# Side-chain swaps in a minibinder against a clostridial helix-turn-helix protein

The target is a helix-turn-helix type 11 domain-containing protein from Clostridia.

Target sequence: MNDELVKYKLTGTLKTTIAGKLIYGLLCELADSDGKIQVPIKKISYTLNIGENTVRRNSHRLEEKGYIDIRKIYHDDGGRAPNIYIIK

Starting binder: SAELSDEDFMFFHLMGLAVKAAALADPGWAAGFDMEKVARRGRERMREMAELAKRNPKFRRLKEFSDRLQALMASGSATLEELVQMILDYLRQQ

The predicted pose of the binder on its target:
Amino acid sequence: MNDELVKYKLTGTLKTTIAGKLIYGLLCELADSDGKIQVPIKKISYTLNIGENTVRRNSHRLEEKGYIDIRKIYHDDGGRAPNIYIIK
Amino acid sequence: SAELSDEDFMFFHLMGLAVKAAALADPGWAAGFDMEKVARRGRERMREMAELAKRNPKFRRLKEFSDRLQALMASGSATLEELVQMILDYLRQQ
């Protein structure tokens, strides 16, 4: 287990909604060693049993507060690809 | 490492179980994730939780709940939606 990574992901200090905490926890569990995870909003919504709009709003709030960065990714044809989330 | 909010431990443990449940319900969901890492972290947390449960009623309750969830997953007796709702209800009551 990488205790250093756990240290940087303490959810008890997050000042956000329960949905925001759930999203953050899920992203931390799935993130790679660089703190990055590419995952569709639909997979987050499915796992946590919350609406896609709730995921969007609370992910945005997490980014505004500096807990994550969100990288929007597009295909060559301009269509959306899953976001990359970066744990800060 | 001295992190350690009991609430943070409980939270990450239950999120690990939700990820495990999602992967069981839909293996395609798990494509692209490092599920061996998730499983390894889960085993480590289970060992720690079992030790804490010997002397801390909060962790004893968490262990009992965790064991129930895992039995339901193994038997196929609950849907992913039901398992995740159980986790959310548990978290809201803490």

All structures and effects on binding here are model predictions, untested by experiment.

1. The starting binder is the first template, the design to beat. Swapping its phenylalanine 12 to glutamate, glutamate 44 to phenylalanine, arginine 45 to tyrosine and leucine 80 to valine is predicted to be highly deleterious. No reliable binding arrangement emerges. The candidate puts a charge where Phe12 lay against target Cys28 and removes Arg45's salt bridge to target Glu29, but no single swap can be blamed.

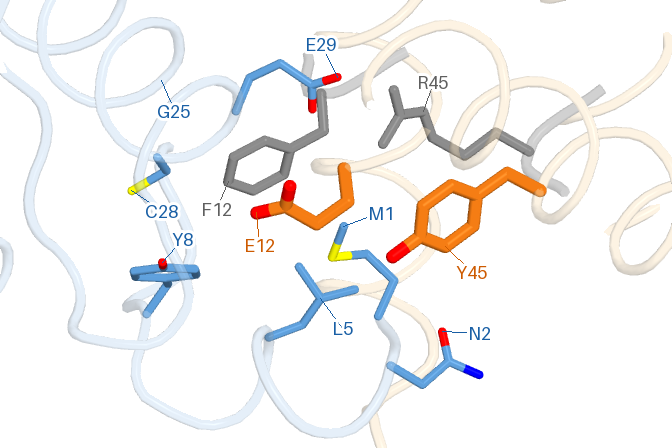
Binder phenylalanine 12 to glutamate and arginine 45 to tyrosine near target Cys28 and Glu29, with old side chains gray, new ones orange and target residues blue. The close-ups each come from a single predicted structure, whose polar contacts are dashed; the text follows the consensus of the predictions, so the two can differ.

2. With lysine 37 to arginine, in helix 2, the candidate outperforms the template in silico and replaces it. Lysine donated a hydrogen bond to the backbone of target Ala31. Arginine bonds to the backbones of both Leu30 and Ala31 and rests against Asp32. Its broad guanidinium group probably suits the carbonyls exposed where this target helix ends.

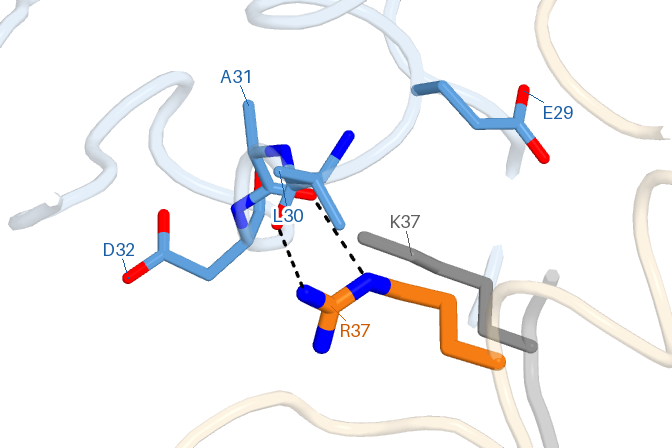
Binder lysine 37 to arginine, with target Leu30, Ala31 and Asp32.

3. Methionine 15 to leucine, in helix 1, is expected to give a much weaker binder. Methionine lay across target Leu22 and Gly25, whereas leucine meets Gly25 and Leu26 and loses Leu22. The patch may need methionine's reach and flexibility as well as its hydrophobicity.

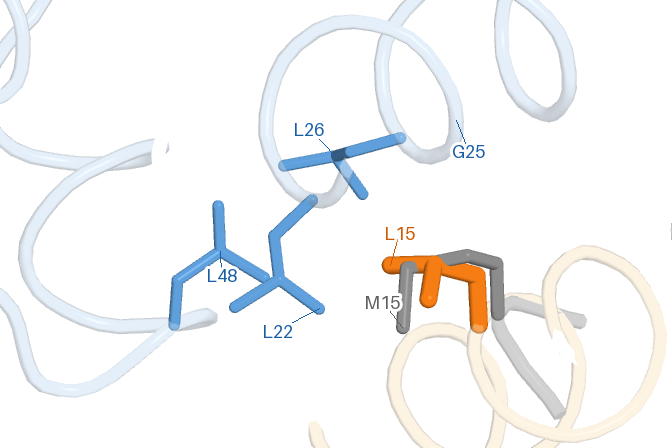
Binder methionine 15 to leucine, with target Leu22, Gly25 and Leu26.

4. Changing glutamate 81 to serine, in helix 4, underperforms in silico. Glutamate leaned on target Asn49 and hydrogen-bonded to it, while the shorter serine only grazes it. Serine is also a poor helix former, which may contribute.

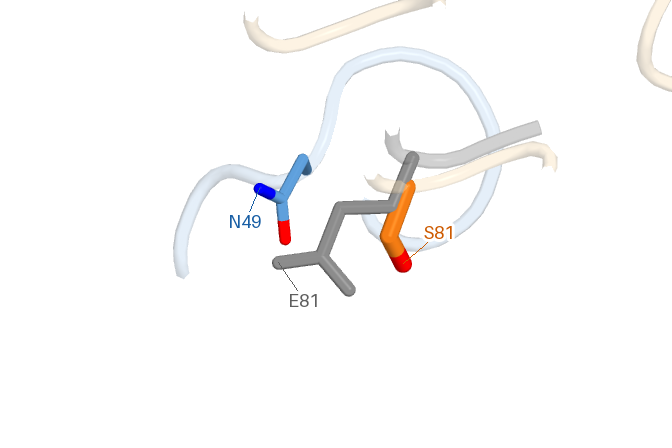
Binder glutamate 81 to serine, beside target Asn49.

5. Glutamate 81 to alanine is predicted to be beneficial, and this candidate becomes the template. Alanine, like serine, hardly reaches target Asn49, so the hydrogen bond appears dispensable. Elsewhere, binder Trp29 gains contact with target Leu30. Alanine's stronger preference for helices is a plausible reason why the two small residues fare differently.

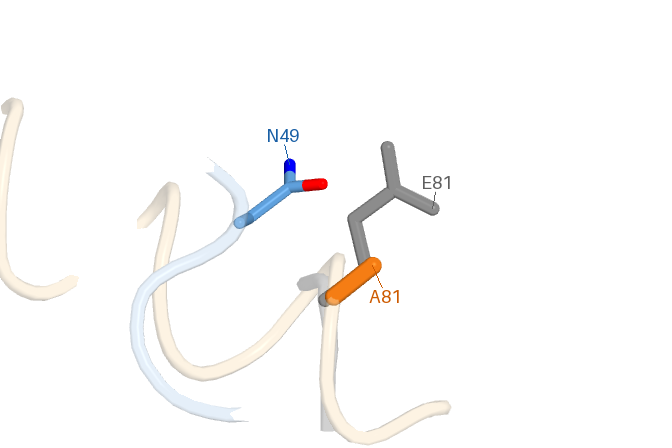
Binder glutamate 81 to alanine, beside target Asn49.

6. The candidate carrying glycine 16 to threonine, in helix 1, underperforms badly in silico. Glycine only brushed target Glu29. Threonine forms a hydrogen bond to it, but binder Val19 and Val38 both lose their contact with that glutamate. The branched side chain probably crowds a spot where the helices need to approach closely.

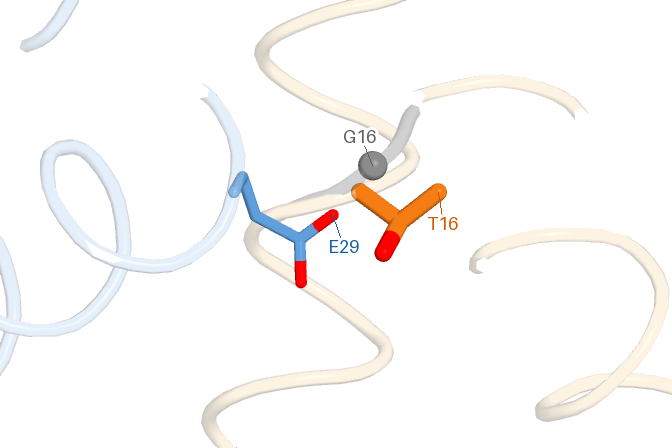
Binder glycine 16 to threonine, beside target Glu29.

7. Phenylalanine 12 to leucine, also in helix 1, is predicted to be deleterious. The ring covered target Tyr8, Thr11 and Cys28, whereas leucine settles against Leu10. Binder Ala2 and Ala31 gain contacts, but Val19 and Val38 leave target Glu29, and Trp29 leaves target Leu30. In this template, the smaller side chain seems to seat the binder less well.

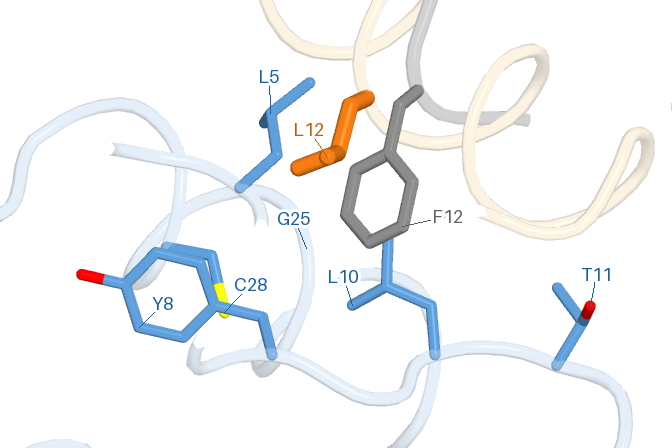
Binder phenylalanine 12 to leucine, with target Tyr8, Leu10, Thr11 and Cys28.

8. Combining methionine 15 to phenylalanine, valine 19 to tryptophan, valine 38 to alanine and arginine 41 to lysine is expected to yield a far weaker binder. The new rings reach further, Phe15 to target Leu48 and Trp19 to target Leu26, but the binder shifts position. Ala38 loses target Glu29, and Lys41 trades backbone hydrogen bonds at target Cys28 and Glu29 for contact with Lys7. Added bulk and lost anchors could both be responsible.

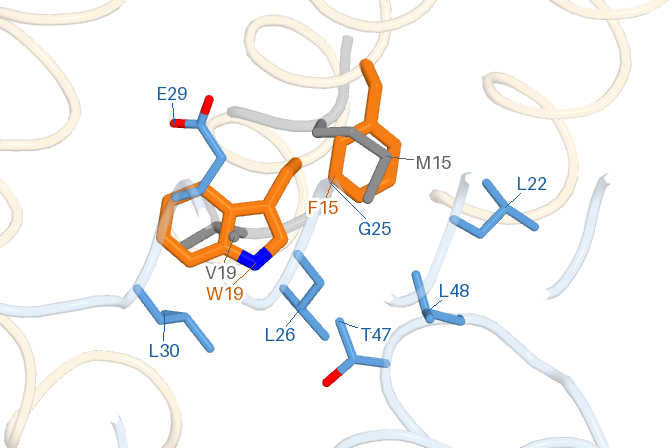
Binder methionine 15 to phenylalanine and valine 19 to tryptophan, with target Leu22, Leu26, Leu30 and Leu48.

9. Phenylalanine 12 to proline, alanine 22 to glutamate, arginine 37 to valine and arginine 40 to threonine together underperform by a wide margin in silico. The binder cannot be placed with confidence. Proline may distort helix 1, and Glu22 brings a charge close to target Thr47. Also gone are Arg37's backbone bond to target Ala31 and Arg40's salt bridge to target Glu4. These effects cannot be separated.

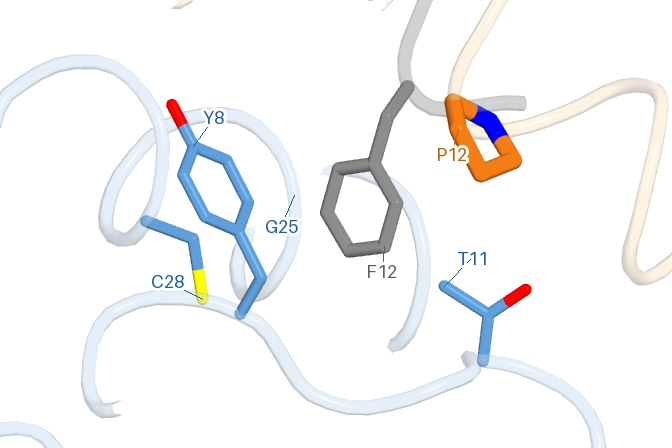
Binder phenylalanine 12 to proline, with target Tyr8, Thr11 and Cys28.

10. A candidate with leucine 4 to tyrosine, methionine 15 to tyrosine, glycine 16 to histidine and arginine 45 to alanine is predicted to be a much weaker binder. Its placement is uncertain. Rings replace the residues facing target Leu10, Leu22 and Glu29, and alanine cannot keep the salt bridge to Glu29. Crowding and lost charge pairing are both possible causes.

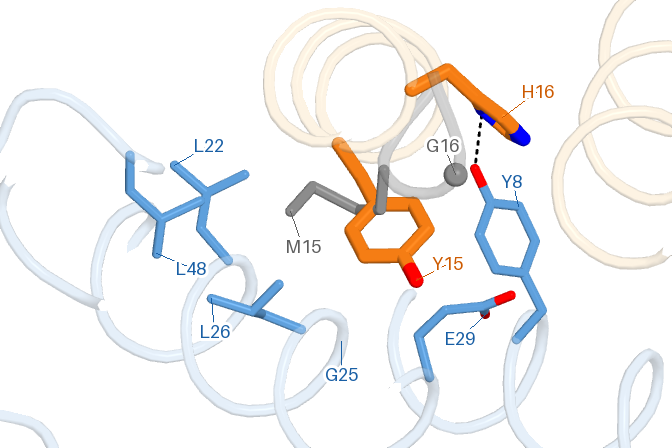
Binder methionine 15 to tyrosine and glycine 16 to histidine, with target Leu22, Gly25, Leu26 and Glu29.

11. The set of leucine 4 to arginine, aspartate 8 to histidine, phenylalanine 11 to aspartate and arginine 45 to histidine is predicted to be severely deleterious. No dependable complex results. Asp8 had hydrogen-bonded to the backbone of target Thr11 and Gly12, as a carboxylate readily does at the start of a helix. Charges also replace the nonpolar groups facing target Leu10 and Leu22, and Arg45's salt bridge goes. Any of these might matter.

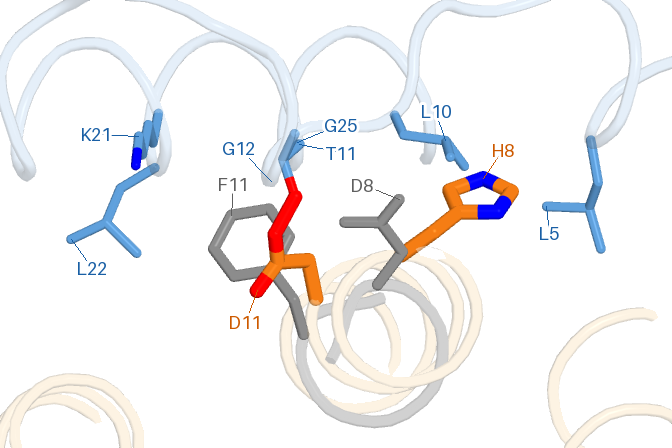
Binder aspartate 8 to histidine and phenylalanine 11 to aspartate, with target Thr11, Gly12, Lys21 and Leu22.

12. Leucine 80 to proline, in helix 4, underperforms heavily in silico. Leucine rested on the ring of target Tyr46, which proline scarcely touches, and binder Trp29 loses target Leu30. Proline probably lacks the necessary reach, and its rigid backbone may also disturb the helix.

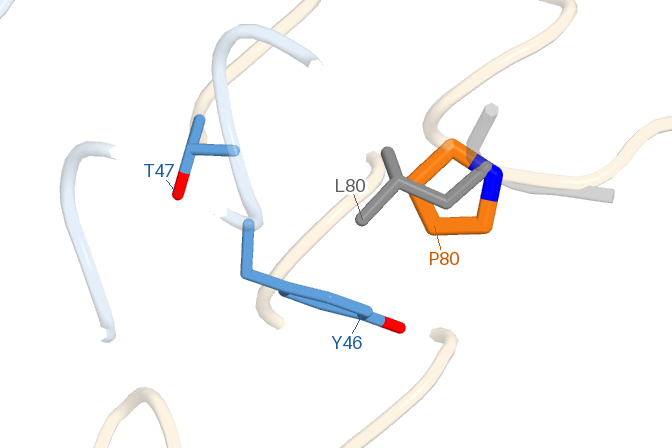
Binder leucine 80 to proline, with target Tyr46 and Thr47.

13. With phenylalanine 11 to tyrosine, in helix 1, the candidate is expected to be a weaker binder. The ring keeps target Lys21 and Leu22 but loses Thr11 and Gly25. Gains elsewhere, including a salt bridge from binder Glu7 to target Lys21, come with the loss of Trp29's contact with target Leu30. Accommodating the hydroxyl may displace the ring in this template.

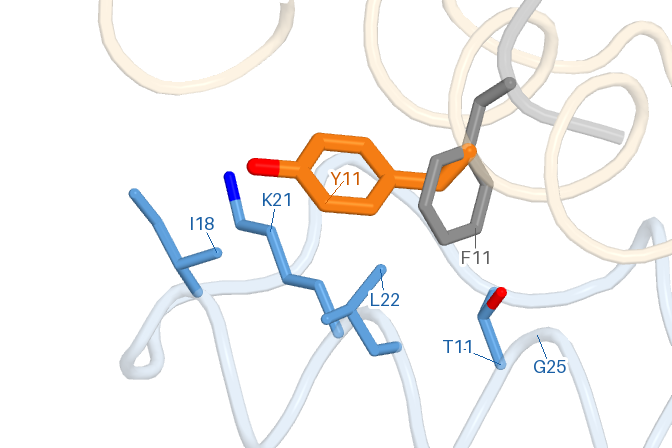
Binder phenylalanine 11 to tyrosine, with target Thr11, Lys21, Leu22 and Gly25.

14. Tryptophan 29 to aspartate, in the loop after helix 1, is predicted to be strongly deleterious. No convincing bound structure remains. Tryptophan nestled among target Leu30, Lys43, Tyr46 and Thr47, hydrogen-bonding to Thr47 and, through its own backbone, to Lys43. A small carboxylate offers neither the indole's broad surface nor its hydrogen-bond donor, which suggests that this residue is an anchor.

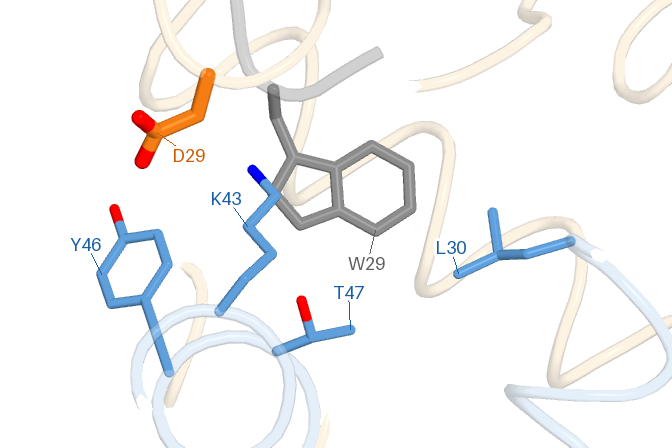
Binder tryptophan 29 to aspartate, with target Leu30, Lys43, Tyr46 and Thr47.

15. In the same loop, phenylalanine 33 to valine is expected to make a far weaker binder. Phenylalanine spanned target Leu30, Ile37, Val39 and Lys43, while valine retains only Leu30. Binder Val19 and Val38 also lose target Glu29. Valine's short, branched shape may fit this loop and its hydrophobic site poorly.

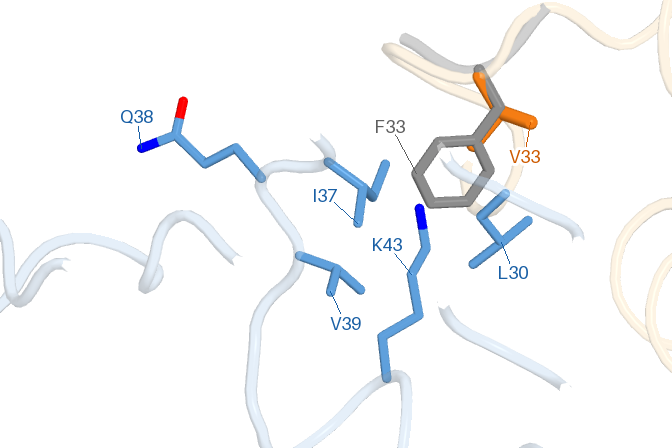
Binder phenylalanine 33 to valine, with target Leu30, Ile37, Val39 and Lys43.

16. Together, phenylalanine 11 to tyrosine, phenylalanine 12 to leucine, phenylalanine 33 to leucine and leucine 80 to arginine outperform the template in silico, and all are kept. Tyr11 lies on target Thr11 and Lys21, Leu12 meets target Cys28, and Leu33 only skims target Leu30 and Ile37. Arg80 preserves the contact with target Tyr46 and adds a hydrogen bond to its backbone. Binder Glu7, Met15 and Ala22 newly reach target Gly12, Leu48 and Tyr46, respectively, while Val19 leaves target Glu29 and Trp29 leaves target Leu30. The first two swaps each underperformed alone, so their effects may depend on context or be outweighed here. No individual swap can take the credit.

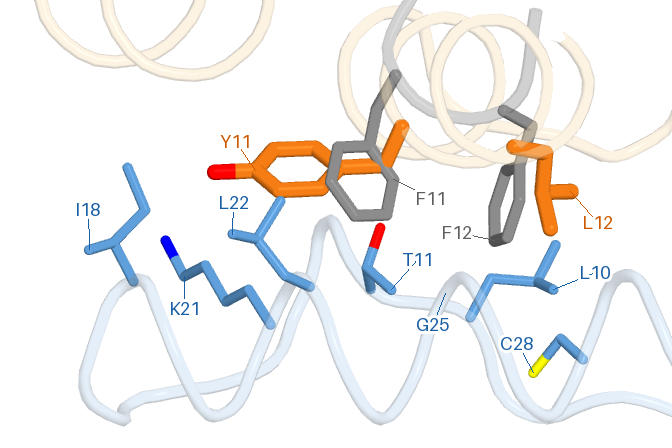
Binder phenylalanine 11 to tyrosine and phenylalanine 12 to leucine, with target Thr11, Lys21 and Cys28.

Candidate 16 is the best overall and is expected to be a much stronger binder than the starting design. It carries Tyr11, Leu12, Leu33, Arg37, Arg80 and Ala81.

Final binder: SAELSDEDFMYLHLMGLAVKAAALADPGWAAGLDMERVARRGRERMREMAELAKRNPKFRRLKEFSDRLQALMASGSATRAELVQMILDYLRQQ

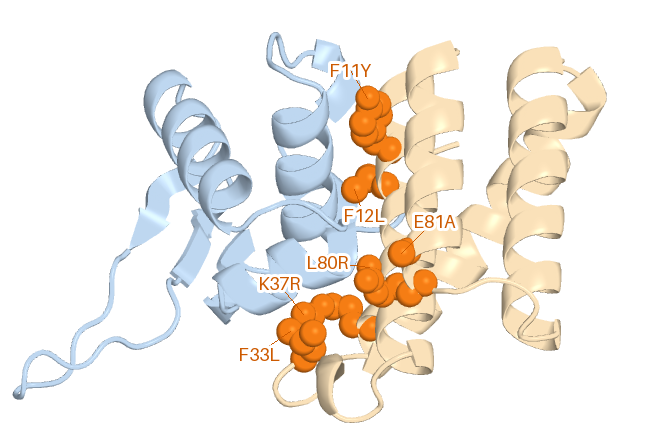
The final complex, with the target pale blue, the binder pale orange and side chains that differ from the start as orange spheres.

The predictions favor a binder with a close-fitting nonpolar center: flexible Met15 over target Leu22, Gly25 and Leu26, room left by Gly16 beside target Glu29, and the indole of Trp29 against target Lys43, Tyr46 and Thr47. At the rim, they favor Arg37 at the backbone of target Leu30 and Ala31, and alanine at binder position 81. The final model also retains Asp8 at the backbone of target Thr11 and Gly12, and Arg40, Arg41 and Arg45 near target Glu4 and Glu29, although none is tested alone.

Binder positions 11, 12 and 33 appear to need sizeable, largely nonpolar side chains, and position 80 one long enough to reach target Tyr46. Tyr11, Leu12, Leu33 and Arg80 are supported only as a set. The predictions argue against leucine at 15, added bulk at 16, aspartate at 29, valine at 33, proline at 80 and serine at 81.